The starting design was an antibody Fv modelled against the response regulator SirA from Actinomycetota, lying across the target's strands and neighbouring loops. All structures and binding effects described here were computed, and none was measured.

Target sequence: MKEIDARGLLCPLPIINLGKAMSQCESGDELLLHSDDPATQSDLNAWSRMTGNTVNPITATSFLIVKK

Starting design: VH: EVQLLESGGGLVQPGGSLRLSCAASGFTFSSYYMSWVRQAPGKGLEWVSSIARGRDLTYYADSVKGRFTISRDNSKNTLYLQMNSLRAEDTAVYYCAREPGSYPDDPDGIAVWGQGTTVTVSS VL: QAVLTQPASLSASPGASASLTCTLRSGFNVRYSAIYWYQQKPGSPPQYLLRYLRDSYKQQGSGVPSRFSGSKDASANAGILLISGLQSEDEADYYCMIWDSNDQVFGGGTKLTVL

The two are predicted to dock like this:
């Protein structure tokens, strides 16, 4: 499973990095995003609605992303 | 050895306040997310609050939002829980916990729990 | 409806295996949830046993024997704690937990009796 370590980055960088990685993925592919910016959950929710990809929290700062 | 030791529990009237402390040792405290989890007498576990490695990112259960404040002092290796406007349903053993890390093969990323401190809210 | 449902009690014989289930409410998919398991003996704090998302992403707690393992039953939307080679000291309460957004959500616990 591919991991994206965006800890220490401020919005919008974690979502930008996620989007770049997702462009190389196929439907059903999974990524683990690590992000501790305070806006992360809100940004991920908006991104999920726009893209159709799902966001699943694993820890307080790690999110399993599933490409639609 | 990783250790967490809670203190500051006691008997308090409804509407009162208490401040819990959790002294951490045996690990780099500033590198870990920390949480409080409580257990009412004869009941299960209930998550209360979590705090990031710094002090700016905090989370609360709906049942305690606006009444409880989690904080930490990384220079003193201490986690705190300020509890205000206490209610009878806040009666519980309060556990301090080090949250597990995101990297499963990191040996320092294992969750650890303290011994607990008892809070009783009664008239 | 509770987010996580655990049976209140379970009994098993020494040397046998026990499967403790943690069923997720509709709206959660066990495939994408990391299931955390904790053991609590009477008068003691909880102890972290393991976290299981899948075989390629799992974590065993410190000093937790390999006879404790995690798995999932997708058809039941449930996480499973498997305890093989049951010993009398395994008699305890067992809690599951998942993340729901920023919240940790615990199940109600299962009391395991070893007879």
């Amino acid at each position: 499973m591919k991991e994206i370590d965006a800890r220490g980055l401020l919005c919008p960088l974690p979502i930008i990095n996620l989007g770049k990685a997702m462009s190389q993925c196929e439907s059903g592919d999974e990524l683990l995003l690590h992000s501790d910016d305070p806006a992360t959950q809100s940004d991920l929710n908006a991104w999920s609605r726009m893209t159709g990809n799902t966001v699943n929290p694993i820890t307080a700062t790690s999110f399993l992303i599933v490409k639609k | 050895e990783v250790q967490l030791l809670e203190s500051g529990g006691g008997l308090v009237q409804p509407g009162g306040s208490l401040r819990l402390s959790c002294a951490a040792s045996g690990f780099t405290f500033s590198s870990y997310y920390m949480s409080w989890v409580r257990q009412a007498p004869g009941k299960g576990l209930e998550w209360v609050s979590s705090i990031a490695r710094g002090r700016d990112l905090t989370y609360y259960a709906d049942s305690v939002k606006g009444r409880f404040t989690i904080s930490r002092d990384n220079s003193k290796n201490t986690l705190y829980l300020q509890m205000n406007s206490l209610r009878a349903e806040d009666t519980a053993v309060y556990y301090c916990a080090r949250e597990p890390g995101s990297y499963p093969d990191d040996p320092d990323g294992i969750a650890v729990w303290g011994q607990g401190t008892t809070v009783t809210v009664s008239s | 409806q509770a987010v996580l449902t655990q049976p209140a009690s379970l009994s098993a014989s020494p040397g046998a295996s026990a499967s403790l289930t943690c069923t997720l409410r509709s709206g959660f998919n066990v495939r994408y949830s990391a299931i955390y398991w904790y053991q609590q003996k009477p008068g003691s704090p909880p102890q972290y046993l393991l976290r299981y998302l899948r075989d390629s992403y799992k974590q065993q707690g410190s000093g937790v024997p390999s006879r404790f393992s995690g798995s999932k039953d997708a058809s039941a939307n449930a996480g499973i704690l498997l305890i093989s080679g049951l010993q009398s000291e395994d008699e305890a309460d067992y809690y599951c937990m998942i993340w729901d957004s920023n919240d940790q959500v615990f199940g109600g616990g299962t009391k395991l009796t070893v007879l």

Residues are numbered sequentially along each chain, not by an antibody scheme. Light-chain Ala34, Leu53, Tyr57 and Trp99 gathered around target Ile58, while light-chain Arg31 and Arg54 formed salt bridges with target Glu30. Heavy-chain Tyr33 lay against target Ala60 and Thr61, heavy-chain Arg53 paired with target Asp36, and heavy-chain Tyr103 reached target Asp5, Arg7 and His34.

## Trial 1: Heavy-chain 57

Heavy-chain Leu57→Ala, in CDR-H2, ranked far better than the start and was carried forward. Leucine had rested against Pro38 in a target loop, and alanine did the same. A methyl group may have fitted there more comfortably than a branched side chain, but the contacts alone did not explain so large a gain.

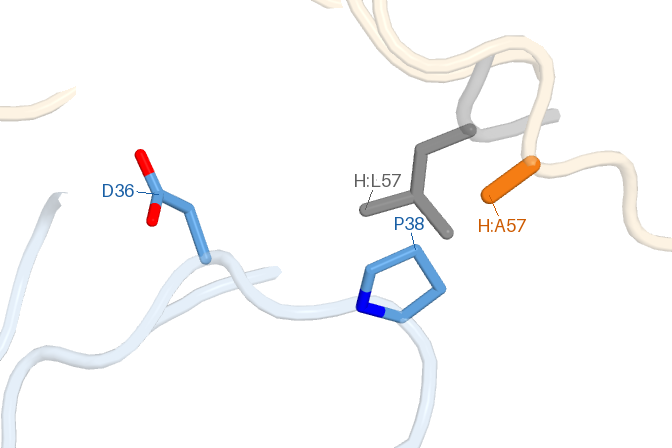
Heavy-chain Leu57→Ala is shown with the old side chain in gray, the new one in orange, and target Asp36 and Pro38 in blue. These views use one predicted model apiece and draw its polar contacts as dashes; the text goes by what most predictions agree on, which may be fewer bonds.

## Trial 2: Light-chain 31

Light-chain Arg31→Asp, in CDR-L1, was expected to hurt and was dropped. Arginine had formed a salt bridge with target Glu30, whereas aspartate found no lasting partner. Reversing the charge probably cost a useful attraction to this acidic residue.

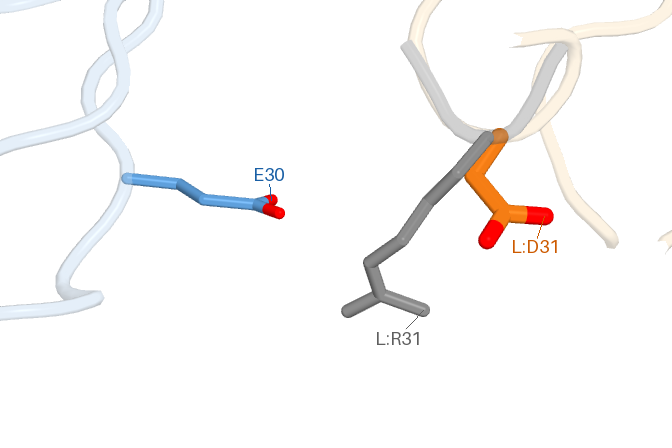
Light-chain Arg31→Asp is shown with target Glu30.

## Trial 3: Heavy-chain 33 and 101, light-chain 31

Together, heavy-chain Tyr33→Ile and Gly101→Ile and light-chain Arg31→Tyr ranked far lower than the best design so far. Heavy-chain Ile33 kept target Ala60 but lost Thr61, and heavy-chain Ile101 only grazed target Thr59 and Thr61. Light-chain Tyr31 merely brushed target Glu30. Losing that salt bridge again may have contributed, though no edit was isolated.

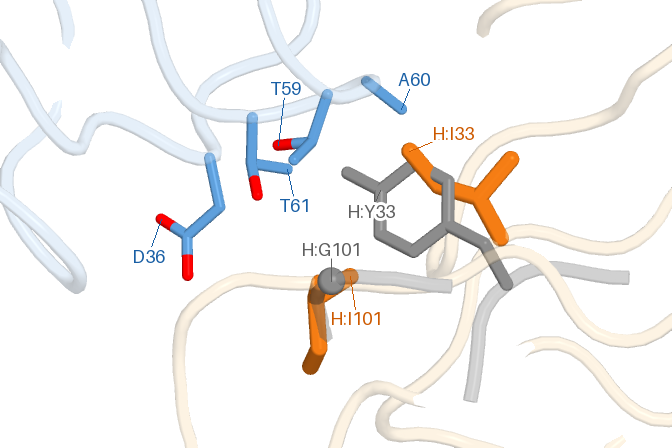
Heavy-chain Tyr33→Ile and Gly101→Ile appear with target Asp36, Thr59, Ala60 and Thr61.

## Trial 4: Heavy-chain 33, light-chain 34 and 57

Heavy-chain Tyr33→His, combined with light-chain Ala34→Ser and Tyr57→Leu, ranked far worse. The heavy-chain tyrosine had covered target Ala60 and Thr61, and the light-chain pair had met target Ile58 and Leu32, respectively. The variant could not be placed reliably on the target, so disturbed nonpolar packing was only a possible cause.

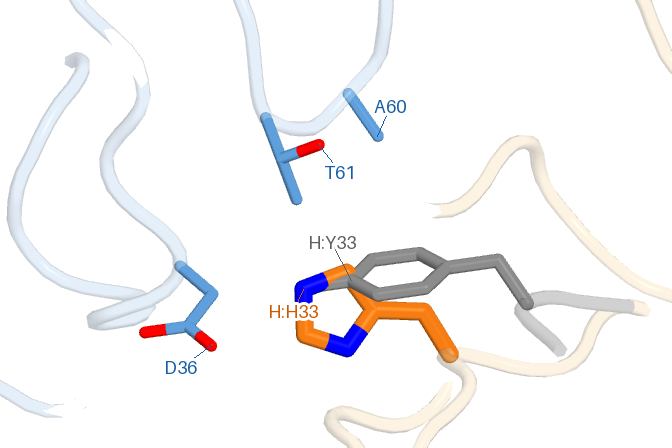
Heavy-chain Tyr33→His is shown with target Asp36, Ala60 and Thr61.

## Trial 5: Light-chain 99

Light-chain Trp99→Phe, in CDR-L3, left the ranking about the same and was not kept. Phenylalanine still lay against target Pro57, Ile58 and Thr59, but lacked tryptophan's contact with target Ala60 and its hydrogen bond to the Ile58 backbone. A smaller aromatic ring apparently sufficed, even without a hydrogen-bond donor.

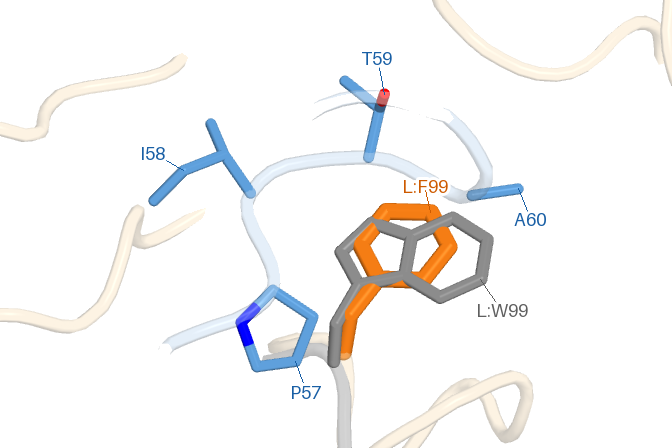
Light-chain Trp99→Phe appears with target Pro57, Ile58, Thr59 and Ala60.

## Trial 6: Heavy-chain 104

With heavy-chain Pro104→Tyr, in CDR-H3, the design ranked lower. Neither residue touched the target consistently, so the contacts offered no explanation. Proline restricts the backbone and may have helped position its neighbours, heavy-chain Ser102 and Tyr103.

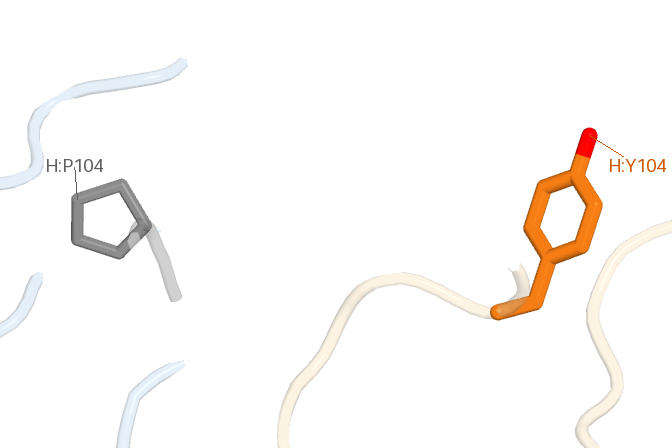
Heavy-chain Pro104→Tyr is shown with the old binder laid onto the new pose.

## Trial 7: Heavy-chain 33, light-chain 32 and 99

Heavy-chain Tyr33→Glu with light-chain Tyr32→Gln and Trp99→Tyr was expected to help, and all three joined heavy-chain Ala57 in the best design so far. Glu33, in CDR-H1, lay against target Thr61 and hydrogen-bonded to it, a natural role for a carboxylate. Light-chain Gln32 gave up tyrosine's packing against target Asn56, Leu64 and Val66 and only skimmed the strand from Thr54 to Pro57. Light-chain Tyr99 covered target Ile58, Thr59 and Ala60.

The binder also shifted. Heavy-chain Ala57 moved from target Pro38 to Asp36, and heavy-chain Tyr103 stopped packing against target Arg7. Heavy-chain Arg53 left its salt bridge with target Asp36 to sit by the similarly charged target Arg7. The gain belonged to this whole arrangement, and the trial could not divide it among the edits.

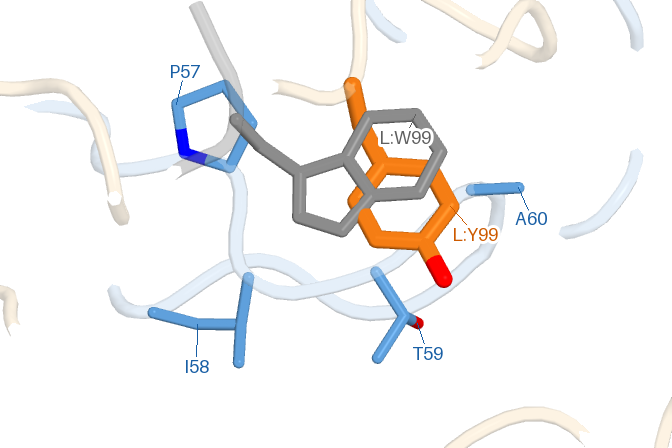
Light-chain Trp99→Tyr is shown with target Pro57, Ile58, Thr59 and Ala60.

## Trial 8: Heavy-chain 59 and 103, light-chain 34

Heavy-chain Tyr59→Asn and Tyr103→Leu, plus light-chain Ala34→Asn, ranked far worse than the trial 7 design. Heavy-chain Tyr59 had hydrogen-bonded to the backbone of target Asp36 and touched Thr61. Heavy-chain Tyr103 had covered target Met1, Glu3 and Leu32, hydrogen-bonding to Glu3, and light-chain Ala34 had met target Ile58. No dependable pose emerged. Losing the rings, or crowding that isoleucine with a polar amide, could have been responsible.

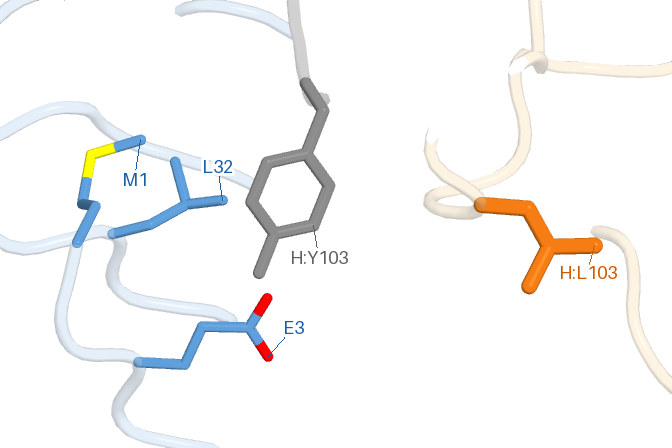
Heavy-chain Tyr103→Leu is laid onto the earlier pose, with target Met1, Glu3 and Leu32.

## Trial 9: Light-chain 51, 57 and 102

The light-chain edits Arg51→Lys, Tyr57→Ala and Asn102→Lys were together expected to hurt greatly. Framework Arg51 had touched target Ile58, and Tyr57 in CDR-L2 had covered target Met1, Ile58 and Leu64. Asn102 in CDR-L3 had hydrogen-bonded to the backbone of target Ala60. Alanine could hardly replace a ring over that nonpolar patch, but the variant's placement was uncertain, as was each edit's share.

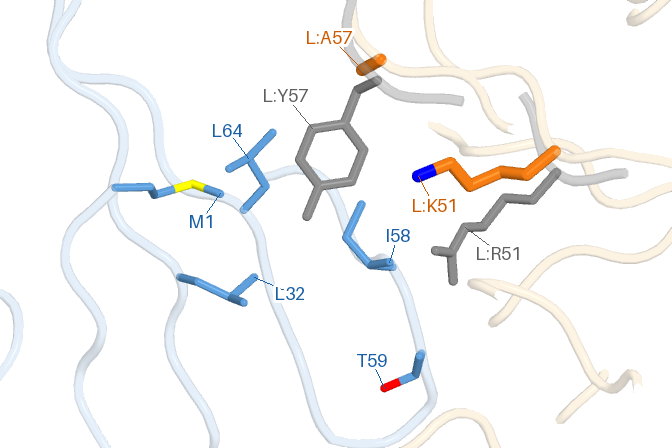
Light-chain Tyr57→Ala and Arg51→Lys are laid onto the earlier pose, with target Met1, Leu32, Ile58, Thr59 and Leu64.

## Trial 10: Heavy-chain 53 and 103, light-chain 102

A variant carrying heavy-chain Arg53→Glu and Tyr103→Arg with light-chain Asn102→Leu ranked far lower. On paper, the heavy-chain edits offered opposite charges to target Arg7 and Glu3. Yet one also removed an aromatic ring, and the leucine side chain could not hydrogen-bond to the backbone of target Ala60. Without a reliable pose, there was no evidence that either charge pair formed.

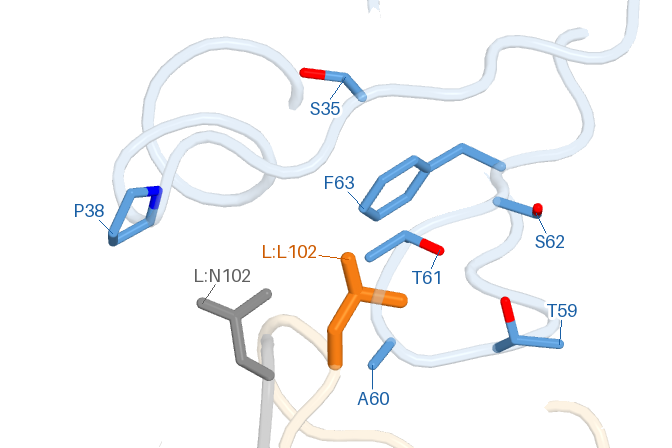
Light-chain Asn102→Leu is laid onto the earlier pose, with target residues including Thr59, Ala60 and Thr61.

## Trial 11: Heavy-chain 53, light-chain 54 and 100

Heavy-chain Arg53→Tyr with light-chain Arg54→Val and Asp100→His ranked far worse. Heavy-chain Arg53 had rested against target Arg7, light-chain Arg54 had paired with target Glu30, and light-chain Asp100 had just reached target Gln41. Valine cannot form a salt bridge, which suggested one cause, though the variant's position on the target remained unresolved.

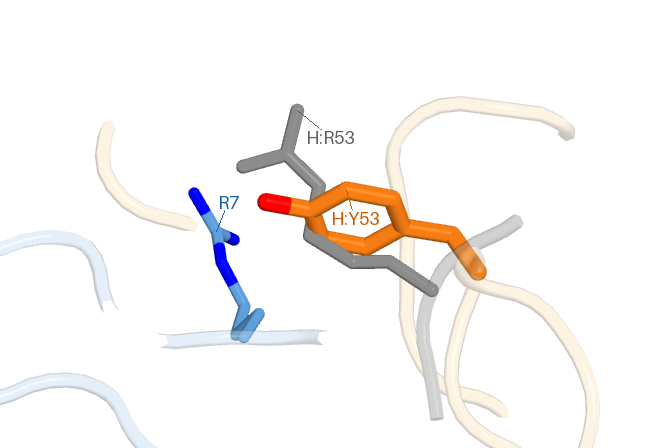
Heavy-chain Arg53→Tyr is laid onto the earlier pose, with target Arg7.

## Trial 12: Heavy-chain 100, light-chain 99 and 101

Combining heavy-chain Pro100→Gln with light-chain Tyr99→Gln and Ser101→Ile was expected to hurt badly. The proline had only grazed target Thr59, but the tyrosine had covered target Ile58 through Ala60. The serine had nestled against Gln41 in a target helix, hydrogen-bonding through its own backbone. No trustworthy pose was available to distinguish among a lost ring, added bulk and altered loop shape.

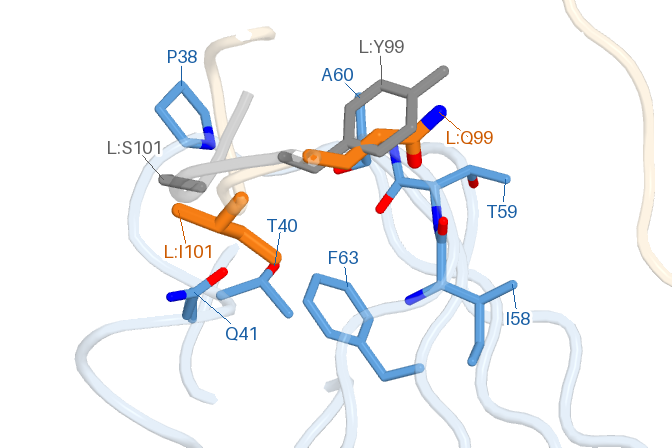
Light-chain Ser101→Ile and Tyr99→Gln are laid onto the earlier pose, with target residues including Gln41, Ile58, Thr59 and Ala60.

## Trial 13: Light-chain 53

On its own, light-chain Leu53→Phe ranked far lower than the best design so far. This CDR-L2 leucine had leaned on target Asn56, and with phenylalanine the binder had no clear placement. Since both are hydrophobic, the larger, rigid ring probably fitted the available space poorly.

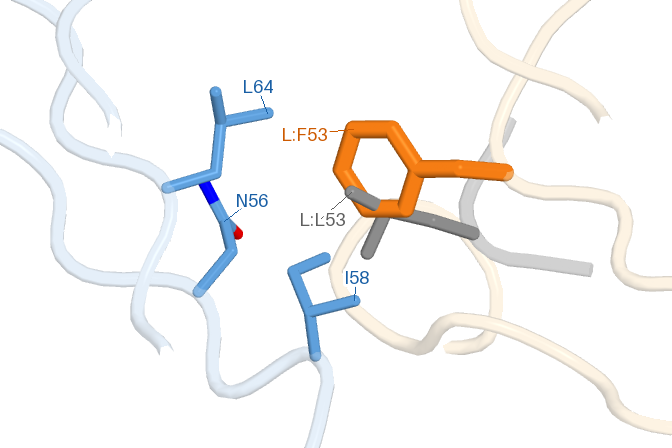
Light-chain Leu53→Phe appears with target Asn56, Ile58 and Leu64.

## Trial 14: Heavy-chain 56

Heavy-chain Asp56→Asn, in CDR-H2, ranked about level with the best design so far and was not adopted. Aspartate had sat near another negative charge, target Asp36, while asparagine made no persistent contact. Any repulsion relieved was apparently small, perhaps because water screened it.

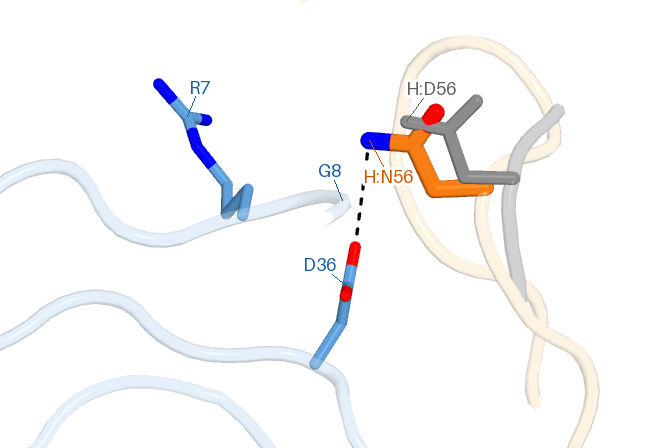
Heavy-chain Asp56→Asn is shown with target Arg7, Gly8 and Asp36.

## Trial 15: Heavy-chain 53, 59 and 103

With heavy-chain Arg53→Asn, Tyr59→His and Tyr103→Asp, the design ranked far worse. The new Asn53 and Asp103 had no stable hold on the target, and His59 touched target Pro38 in place of Asp36 and Thr61. Heavy-chain Glu33, Ala57 and Ser102 lost packing too. Aspartate was probably a poor substitute for a ring beside target Glu3 and Leu32, but the losses were too widespread to assign to one edit.

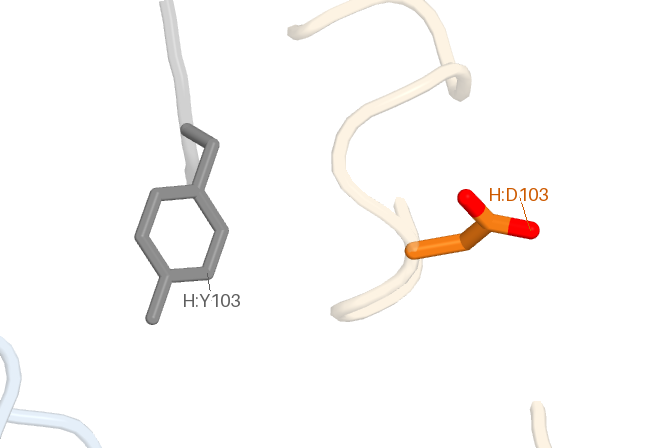
Heavy-chain Tyr103→Asp is shown with the old binder laid onto the new pose.

## Trial 16: Heavy-chain 33

Heavy-chain Glu33→Tyr, a return to the starting residue, ranked far lower. Tyrosine lay against target Ala60 and Thr61 without glutamate's hydrogen bond. The pose shifted and earlier contacts returned: heavy-chain Arg53, Ala57 and Tyr103 met target Asp36, Pro38 and Arg7, respectively. This isolated one edit from trial 7 and showed that glutamate mattered in this background, probably by supporting the newer pose. Regaining the salt bridge to target Asp36 did not compensate.

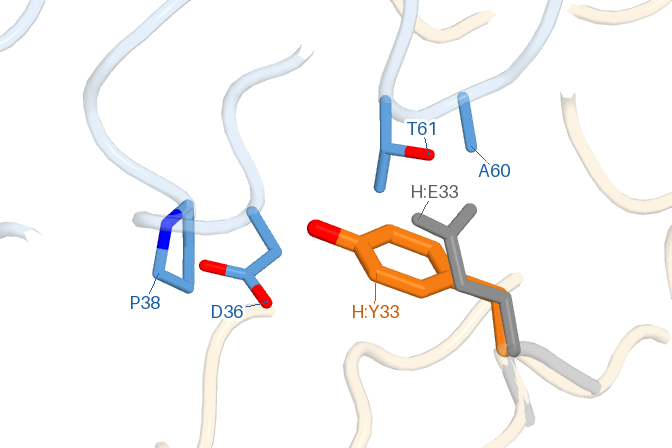
Heavy-chain Glu33→Tyr appears with target Asp36, Pro38, Ala60 and Thr61, with the old binder laid onto the new pose.

## Trial 17: Light-chain 99, 101 and 102

Light-chain Tyr99→Arg, Ser101→Asn and Asn102→Phe, all in CDR-L3, were expected to hurt severely as a set. The binder took a different pose, with its Arg99 against target Pro57 and its Asn101 hydrogen-bonded to the backbone of target Val55. Its Phe102 spread over target Gln41, Leu44, Asn45, Val55 and Pro57. These new contacts apparently could not replace the loop's hold on target Ile58 through Ala60.

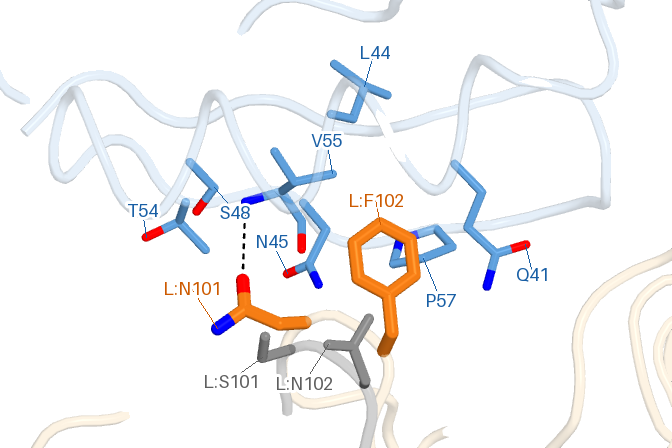
Light-chain Asn102→Phe and Ser101→Asn appear with target residues including Gln41, Leu44, Asn45, Val55 and Pro57, with the old binder laid onto the new pose.

The trial 7 design was the best overall and ranked far better than the start, with a confidently predicted interface. It carried heavy-chain Tyr33→Glu and Leu57→Ala and light-chain Tyr32→Gln and Trp99→Tyr.

Final design: VH: EVQLLESGGGLVQPGGSLRLSCAASGFTFSSYEMSWVRQAPGKGLEWVSSIARGRDATYYADSVKGRFTISRDNSKNTLYLQMNSLRAEDTAVYYCAREPGSYPDDPDGIAVWGQGTTVTVSS VL: QAVLTQPASLSASPGASASLTCTLRSGFNVRQSAIYWYQQKPGSPPQYLLRYLRDSYKQQGSGVPSRFSGSKDASANAGILLISGLQSEDEADYYCMIYDSNDQVFGGGTKLTVL

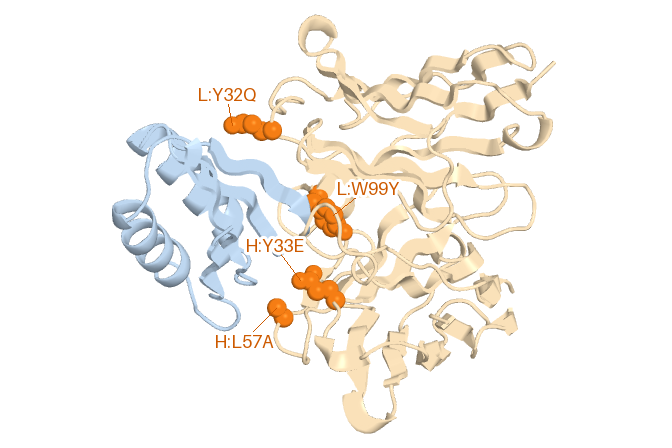
The final complex is shown with the target in pale blue, the binder in pale orange, and the side chains that differ from the start as orange spheres.

Against this target, the predictions most clearly favored glutamate at heavy-chain 33, hydrogen-bonded to target Thr61, and a small side chain at heavy-chain 57, beside the target loop holding Asp36 and Pro38. Single edits also favored leucine over phenylalanine at light-chain 53 and, in the earlier pose, proline over tyrosine at heavy-chain 104 and arginine over aspartate at light-chain 31, facing target Glu30.

Target Ile58 remained the centre of the light-chain interface, surrounded by light-chain Ala34, Tyr36, Arg51, Tyr57 and an aromatic residue at 99, where tryptophan, phenylalanine and tyrosine all appeared acceptable. The predictions also favored keeping heavy-chain Tyr59 and Tyr103 for packing and hydrogen bonds, light-chain Arg54 for its salt bridge, and the small polar light-chain Ser101 and Asn102, although that evidence came only from combined edits. They weighed against stripping rings from the interface, adding bulk to these loops, and judging a design by any one charge pair without considering its whole pose.